# Side-chain changes in a minibinder against a sigma-70 region 2 domain protein

A tyrosine, with an aromatic ring for packing and a hydroxyl for hydrogen bonding, stands out on the helical surface studied here. It belongs to the target, a bacterial RNA polymerase sigma-70 region 2 domain-containing protein.

Target sequence: MDNTEFQLSDEEIVAMTLREHSSFGFIIERYEAKLKRYIGRLGVRNYDDQADVLQEIFIKAYKNLNSFDTSLSFSSWIYRIAHNEAISWYRKHNVRPEGHLIADGEEVLALLKSKEEGVEAAYDKEVNAEELGRAMEEIDEKYREVLILRYFEHKEYEEISDILKIPTGSVGTLISRGKKQLYNVLNQNALRI

Starting binder sequence: MLADRWARRTLEEALESGELPPEVDRRIREELESGKLPDVEIFFNLLADPGISDALEEWLRRR

Predicted structure:
């Protein structure tokens, strides 16, 4: 067993960084790819724009590290920063995102075949990843955000609640309503073929 | 590494701005030219240095 592969917890890395600021590099290494993927799913897809948004995310995380409440998950805290920066960037630049949300087959299955939160019927028509990604762009932003966190970022309900600053009970309601709206969009798109 | 690219770009933008005190400007140039550390480590080491961080953070806030 290789000691260099012992995984320090996020909390341990935060404590190290508060003592030795250069340790923040470990947070960047752990989170850069995840956050790049997440902000791309939220609409920040151009490479240079992603670099700019990631910069703001990590600088804000670094500057606010002393005020991070260690009773919260660090992952949820930095995802909250990423969420806010990506949404602000998109809204400020008033530019349509290039392309659409990119999914893979596992993500399609997880979203469309899930029966959680009172949406009792799985979506039974075959939908490929491109069709799902396009349909996701057509639903209300608040629903898209929750579905992304749940099914593409694999967050639990409490984590989504912390990231979006909404009650945990609201997460389930938003998932249910989001899936219903998504199914309606998928059906409407199928009728137009 | 994407982190190194944005770290270097940020520091180069700060240097090109002409808004940093001369000793801060010189120190950043020395660190980037040394080649001893990844650019992202240089960036956060500079943010941890009391003689540099105030000026760099002020510039970051304004940009």
């Amino acid at each position: 067993m290789d000691n260099t592969e012992f995984q320090l917890s996020d909390e341990e890395i935060v404590a190290m960084t508060l003592r030795e600021h250069s340790s923040f590099g470990f947070i960047i290494e752990r989170y850069e790819a995840k956050l790049k993927r997440y902000i791309g799913r939220l609409g920040v897809r151009n490479y240079d724009d992603q670099a700019d948004v990631l910069q703001e995310i990590f600088i804000k995380a670094y500057k606010n590290l002393n005020s991070f409440d260690t009773s919260l998950s660090f992952s949820s805290w930095i995802y909250r920063i990423a969420h806010n920066e990506a949404i602000s960037w998109y809204r400020k630049h008033n530019v349509r995102p290039e392309g659409h949300l990119i999914a893979d087959g596992e993500e399609v299955l997880a979203l469309l075949k899930s029966k959680e939160e009172g949406v009792e019927a799985a979506y039974d028509k075959e939908v490929n990843a491109e069709e799902l990604g396009r349909a996701m762009e057509e639903i209300d932003e608040k629903y898209r955000e929750v579905l992304i966190l749940r099914y593409f970022e694999h967050k639990e309900y409490e984590e989504i609640s912390d990231i979006l600053k909404i009650p945990t009970g609201s997460v389930g309601t938003l998932i249910s309503r989001g899936k219903k709206q998504l199914y309606n969009v998928l059906n409407q798109n199928a009728l137009r073929i | 590494m994407l982190a190194d690219r944005w770290a270097r770009r940020t520091l180069e933008e700060a240097l090109e701005s002409g808004e940093l005190p001369p000793e801060v400007d010189r120190r950043i140039r020395e660190e980037l030219e040394s080649g001893k550390l990844p650019d992202v480590e240089i960036f956060f080491n500079l943010l941890a240095d009391p003689g540099i961080s105030d000026a760099l953070e002020e510039w970051l806030r304004r940009r």

That residue, Tyr62, shares the surface with other nonpolar target residues (Phe24, Ile28, Phe58, Ile59) and with polar and charged ones (Glu29, Asp52, Gln55, Glu56, Lys63). All structures were predicted, and every verdict on binding was computed from them, not measured.

The starting design, a 63-residue minibinder, had no reliably modelled position on the target. Each mutant was made from, and compared with, the best design so far, called the incumbent. All changes were in the binder.

## 1. Ala3Leu/Phe43Glu

Ala3Leu/Phe43Glu was expected to reduce affinity. It enlarged a small side chain in helix 1 and replaced an aromatic ring in helix 3 with an acid. Neither design docked with confidence, so no contacts could explain the difference. The starting design remained the incumbent.

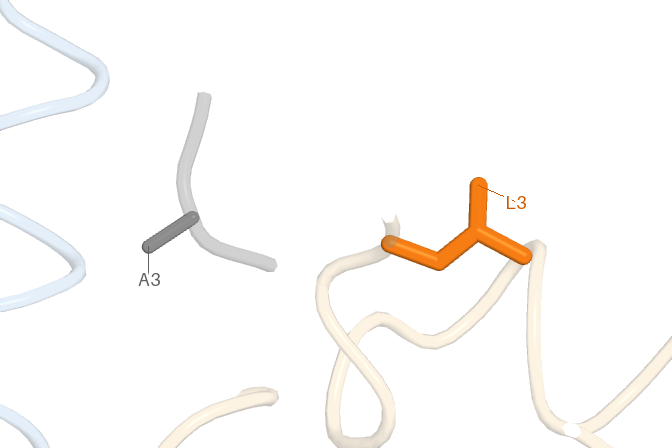
Ala3Leu, with the old binder laid onto the new pose and no target residue near enough to draw; close-ups show old side chains in gray, new ones in orange and target residues in blue. Here and below, any dashes link polar atoms that lie close in one sampled model; only those that persist from model to model count as bonds in the text.

## 2. Ala3Asn/Phe44Ile

The predicted effect of Ala3Asn/Phe44Ile was negative. Position 3 gained a polar amide, while position 44 in helix 3 traded a flat ring for a smaller, branched hydrocarbon. The placement stayed uncertain, and both changes were dropped.

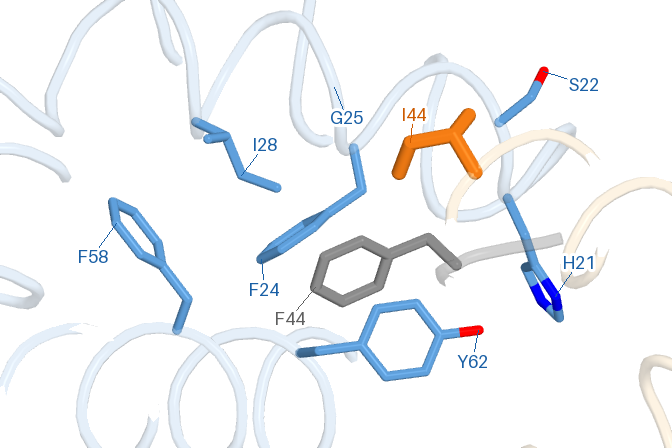
Phe44Ile with target His21, Ser22, Phe24, Ile28, Phe58 and Tyr62.

## 3. Phe43Gly/Phe44Met

Predicted affinity fell with Phe43Gly/Phe44Met, which removed two adjacent rings from helix 3. Glycine offers no side chain and tends to destabilize helices, which may have contributed, but there was no dependable interface to inspect. The pair was discarded.

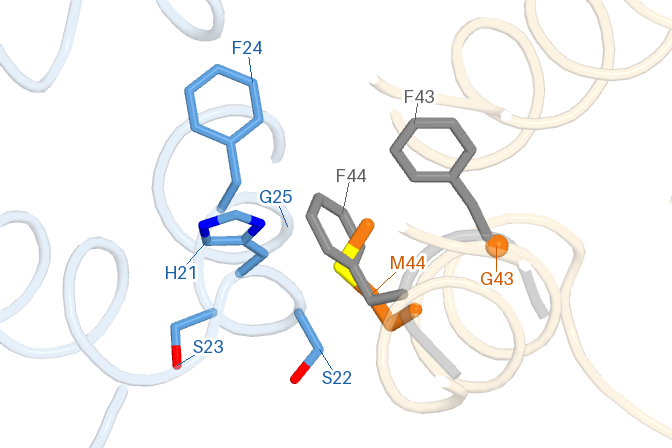
Phe43Gly/Phe44Met with target His21 through Gly25, the old binder laid onto the new pose.

## 4. Arg5Gln/Phe43Arg

Arg5Gln/Phe43Arg was expected to be a weaker binder and was not kept. It removed a positive charge from helix 1 and put one in place of the ring at position 43. The docking was again unresolved, leaving the cause unknown.

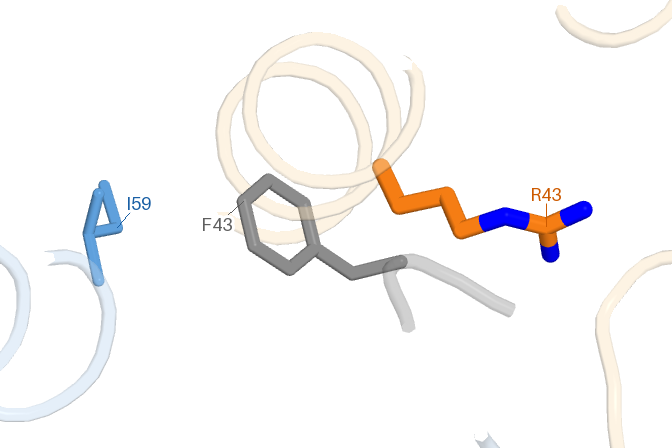
Phe43Arg with target Ile59.

## 5. Arg5Lys/Leu47Val

Arg5Lys/Leu47Val left predicted affinity essentially unchanged. Both changes were conservative, preserving the charge at position 5 and the hydrophobic character of position 47 in helix 3. No clear binding mode emerged, and the incumbent stayed.

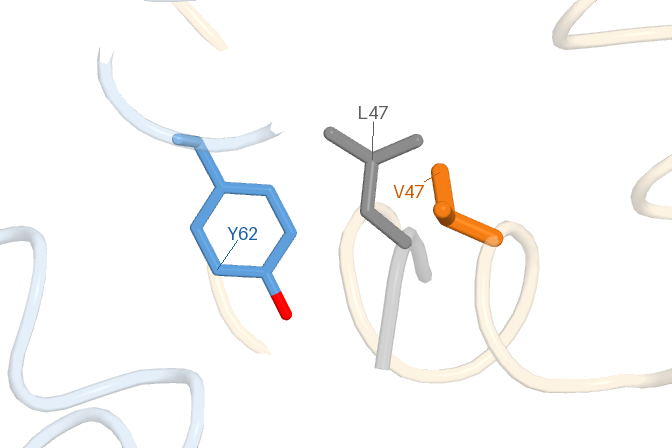
Leu47Val with target Tyr62.

## 6. Ala48Leu/Arg63His

For Ala48Leu/Arg63His, the predicted effect was negative. Helix 3 gained bulk, and the binder's C-terminal arginine became a shorter, mostly neutral histidine. Without trustworthy contacts, neither change could be singled out, and neither was retained.

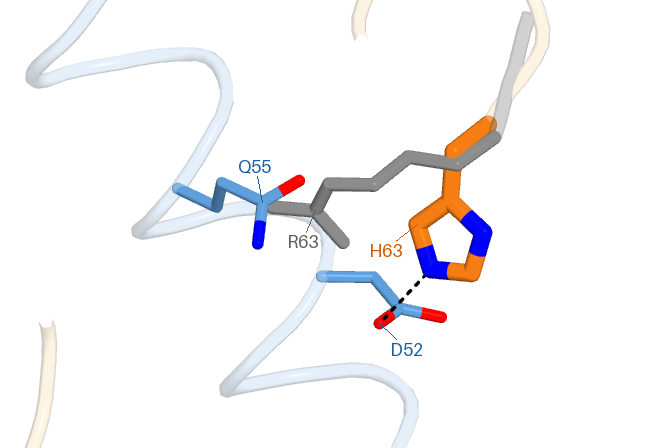
Arg63His with target Asp52 and Gln55, the old binder laid onto the new pose.

## 7. Ala3Asp/Phe44Tyr

Ala3Asp/Phe44Tyr lowered predicted affinity and was set aside. It placed an acid near the start of helix 1 and added a hydroxyl to the ring at position 44. The model still could not place the binder firmly, so the loss had no structural explanation.

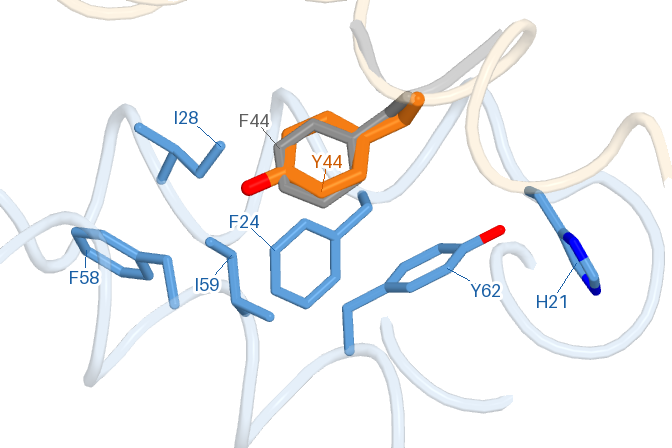
Phe44Tyr with target His21, Phe24, Ile28, Phe58, Ile59 and Tyr62.

## 8. Phe43Ala/Ala48Ile

Phe43Ala/Ala48Ile was expected to reduce affinity. It moved hydrophobic bulk along helix 3, from position 43 to position 48, without yielding a credible pose. Every replacement of Phe43 had accompanied a predicted loss, although always beside a second change. The starting design remained the incumbent.

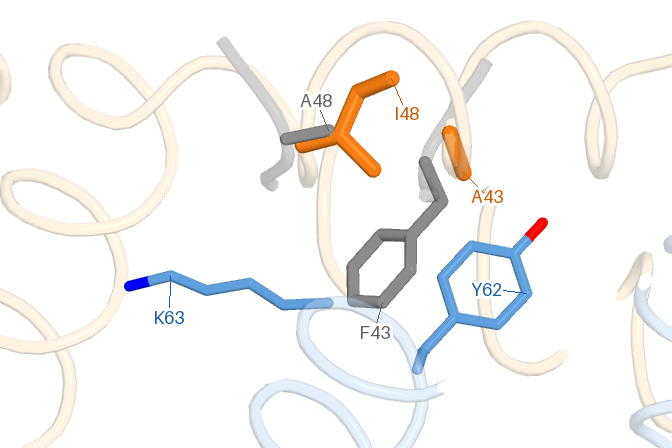
Phe43Ala/Ala48Ile with target Tyr62 and Lys63, the old binder laid onto the new pose.

## 9. Leu47Met/Ala48Ser

Predicted affinity rose sharply with Leu47Met/Ala48Ser. The binder now adopted a well-defined pose, in which Met47 in helix 3 lay against target Tyr62 and Lys63, while Ser48 only grazed target His21.

Methionine is long, unbranched and flexible, so it may fit along a tyrosine ring and the hydrocarbon stem of a lysine better than leucine or the valine of mutant 5. Serine kept position 48 small, unlike the leucine and isoleucine tried earlier. The contacts pointed toward Met47, but neither change was tested alone. This mutant became the incumbent, and both changes were carried forward.

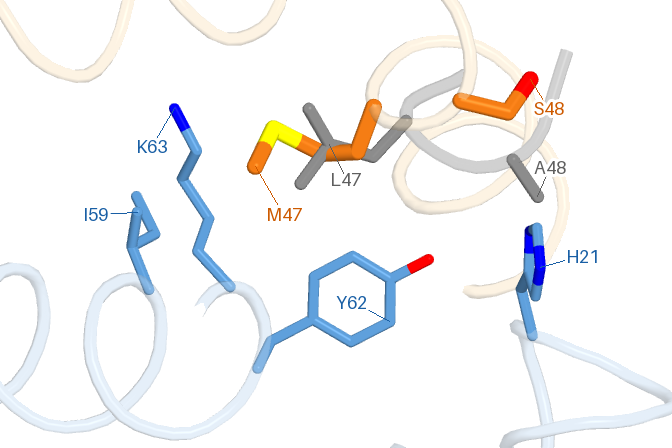
Leu47Met/Ala48Ser with target His21, Ile59, Tyr62 and Lys63.

## 10. Leu60Met/Arg61Leu

Leu60Met/Arg61Leu was expected to be a much weaker binder. In helix 4, Met60 rested on target Gln55, Glu56 and Ile59, just as Leu60 had. Leu61 kept the hydrogen bond from its backbone to target Lys92, a bond that needs no particular side chain.

The contacts therefore did not explain the drop. Losing a positive charge near the acidic Glu56 was one possible cause. The incumbent was retained.

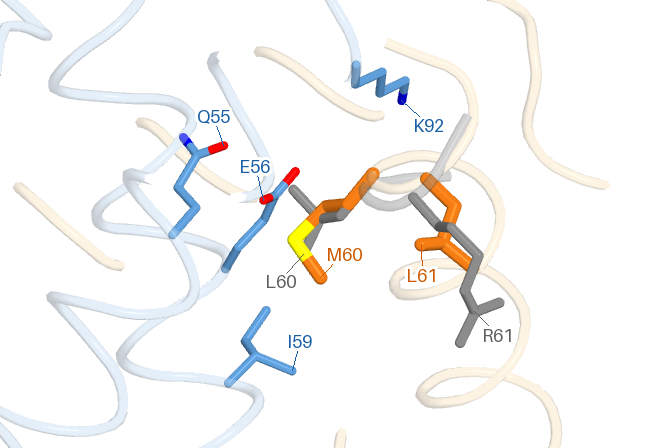
Leu60Met/Arg61Leu with target Gln55, Glu56, Ile59 and Lys92.

## 11. Thr10Glu/Arg62Gly

The predicted effect of Thr10Glu/Arg62Gly was strongly negative, and the defined pose was lost. Thr10 in helix 1 had both packed against and hydrogen-bonded to target Gln55, whereas Arg62 in helix 4 had no consistent partner on the target.

A longer, negatively charged glutamate may have fitted poorly beside Gln55, which is flanked by target Asp52 and Glu56. Glycine could also have loosened the end of helix 4. Neither change was kept.

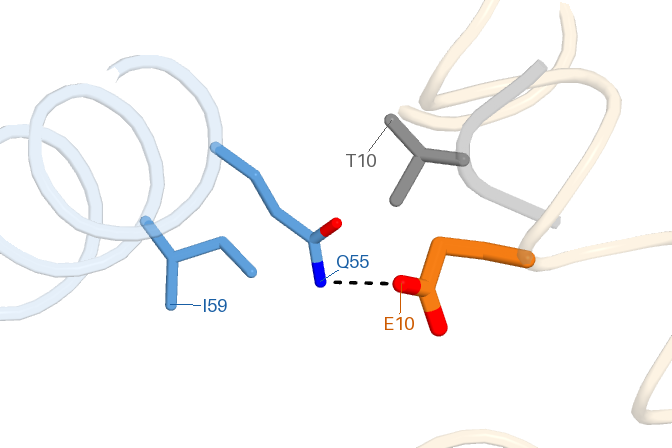
Thr10Glu with target Gln55 and Ile59.

## 12. Phe44Glu/Asp54His

Phe44Glu/Asp54His was expected to reduce affinity greatly. Phe44 had nestled among target His21, Ser22, Phe24, Ile28 and Tyr62. Glu44 kept only the packing with Ser22 and formed hydrogen bonds to the backbone of Phe24 and Gly25. In helix 4, Asp54 had formed a salt bridge with target Lys63, but His54 found no lasting contact.

The binder shifted. Its Trp6 gained packing on target Phe24 and hydrogen bonds with Gln55, while its Leu2 and Thr10 lost their packing on Ile28 and Gln55, respectively. An unfavorable approach of binder Glu13 to target Asp52 also disappeared. These adjustments apparently could not offset the loss of both aromatic packing and a charge pair, and the mutant was discarded.

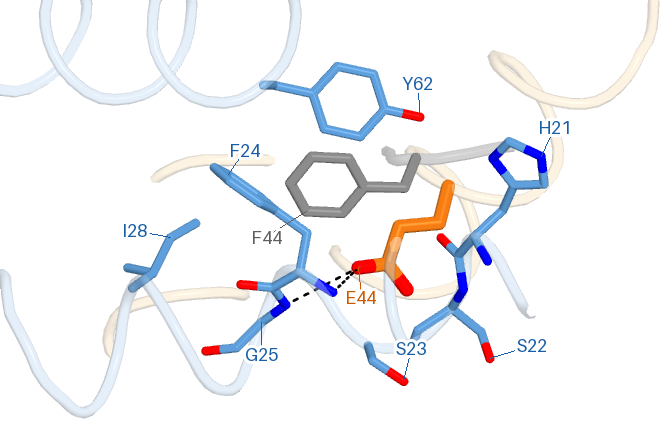
Phe44Glu with target His21, Ser22, Phe24, Gly25, Ile28 and Tyr62.

## 13. Glu57Asp/Arg63Phe

Predicted affinity fell steeply with Glu57Asp/Arg63Phe. The shorter Asp57 in helix 4 preserved the salt bridge to target Lys63 but no longer packed against it. Binder Arg63 had engaged target Asp52 through packing, a salt bridge and a hydrogen bond to its backbone, and had also hydrogen-bonded to Gln55. Phe63 could only lie against Gln55, Glu56 and Ile59.

Binder Arg9 picked up packing on target Ala51 and a salt bridge with Asp52, but Leu2, Thr10 and Met47 lost their packing on Ile28, Gln55 and Tyr62, respectively. A ring seemed a poor substitute for arginine on this acidic patch, though the shortening at position 57 may have shared the cost. The incumbent stayed.

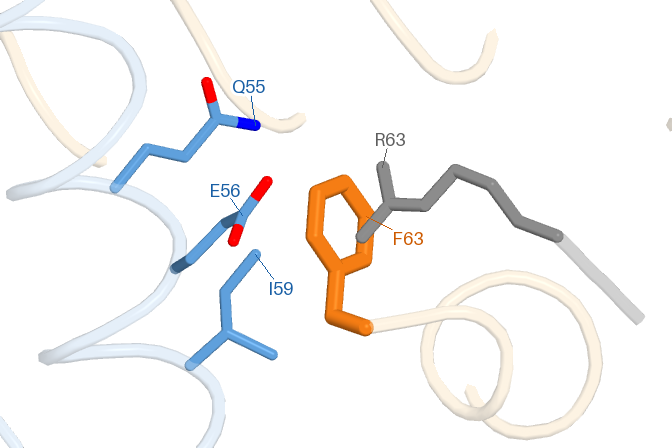
Arg63Phe with target Gln55, Glu56 and Ile59, the old binder laid onto the new pose.

## 14. Arg62Ala/Arg63Gln

Arg62Ala/Arg63Gln was expected to be a far weaker binder and could no longer be docked reliably. It removed two positive charges from the C terminus. Of these, only Arg63 had steadily engaged the target, at Asp52 and Gln55. Glutamine can donate hydrogen bonds but cannot form a salt bridge, so position 63 was the likelier source of the loss. Both arginines were kept.

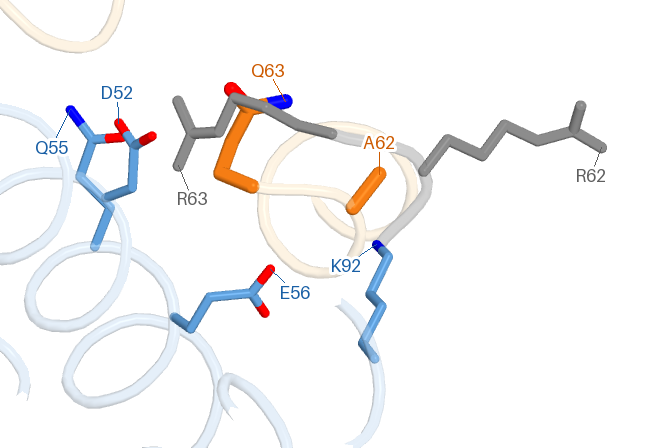
Arg62Ala/Arg63Gln with target Asp52, Gln55, Glu56 and Lys92, the mutant laid onto the incumbent's pose.

## 15. Met1Ser/Leu60Ala

Met1Ser/Leu60Ala was expected to enhance affinity. At the N terminus, Met1 had packed on target Glu29, and Ser1 formed a hydrogen bond to it instead, a natural pairing for a carboxylate. Ala60 touched only target Glu56, giving up the contacts of Leu60 with Gln55 and Ile59.

Binder Glu57 now reached target Ile59, while Arg63 lost its bond to the backbone of Asp52 but kept the salt bridge. A smaller residue at position 60 may have let helix 4 settle differently, although the two changes could not be separated. Both were carried forward in the new incumbent.

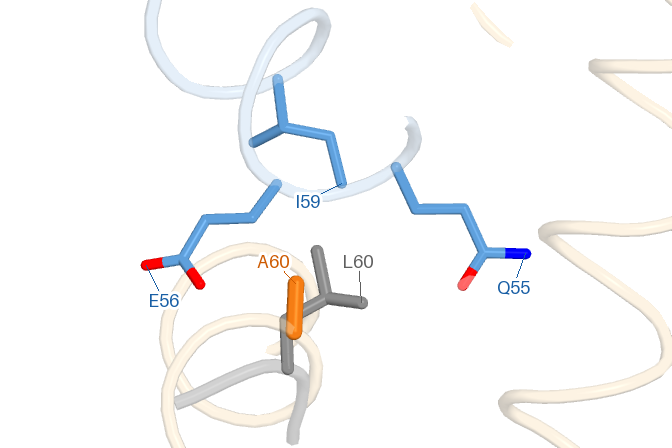
Leu60Ala with target Gln55, Glu56 and Ile59.

## 16. Trp6Val/Arg63Ser

Trp6Val/Arg63Ser caused a large fall in predicted affinity and left the pose undetermined. Trp6 in helix 1 had spanned target Ile28, Gln55 and Phe58, a surface that valine is probably too small to cover. Serine at position 63 lacked the reach and charge with which arginine had engaged Asp52 and Gln55. Either loss could have been decisive, and the mutant was dropped.

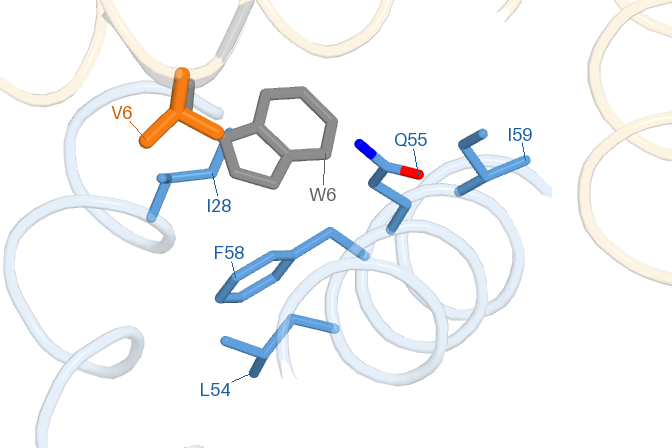
Trp6Val with target Ile28, Leu54, Gln55, Phe58 and Ile59, the mutant laid onto the incumbent's pose.

## 17. Ala3Val/Asp54Ile

For Ala3Val/Asp54Ile, the predicted effect was strongly negative, and no dependable pose remained. Ala3 had sat against target Gly25, Ile28 and Glu29, with its backbone hydrogen-bonded to Glu29. A close approach to a glycine plausibly leaves little room, consistent with the earlier mutants carrying leucine, asparagine or aspartate here. Ile54, meanwhile, could not reproduce the salt bridge from Asp54 to target Lys63. Neither change was adopted.

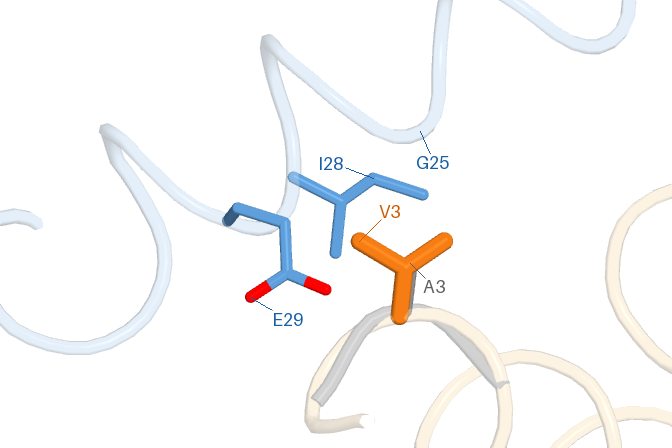
Ala3Val with target Gly25, Ile28 and Glu29, the mutant laid onto the incumbent's pose.

## Best design and preferences of the target

The best design was mutant 15, carrying Met1Ser/Leu47Met/Ala48Ser/Leu60Ala. It had a confidently modelled interface and was expected to be a far stronger binder than the starting design.

Final binder sequence: SLADRWARRTLEEALESGELPPEVDRRIREELESGKLPDVEIFFNLMSDPGISDALEEWARRR

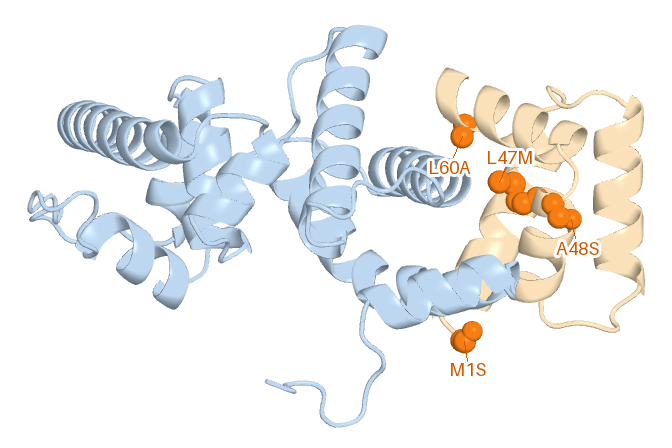
The final complex, with the target in pale blue, the binder in pale orange and the side chains that differ from the start as orange spheres.

Because every mutant carried paired changes, preferences at single positions remained inferences. The predictions favored large nonpolar side chains at the center of the interface: binder Trp6 on target Ile28 and Phe58, Phe43 on Ile59, Phe44 among Phe24, Ile28 and Tyr62, and a flexible Met47 on Tyr62 and Lys63. Small residues were favored at binder position 3, against target Gly25, and at positions 48 and 60.

Around this center, the predictions favored complementary polar groups. Binder Asp54 and Glu57 paired with target Lys63, Arg63 with Asp52, and Arg9 with Asp48. Ser1 hydrogen-bonded to target Glu29, and Thr10 packed on Gln55. Binder Glu13 hydrogen-bonded to Gln55 but lay near the like-charged Asp52, and no alternative was tested there.

The predictions argued against replacing the central aromatic residues, enlarging Ala3, putting an acid at position 10, removing the acid at position 54, or stripping arginines from the binder's C terminus.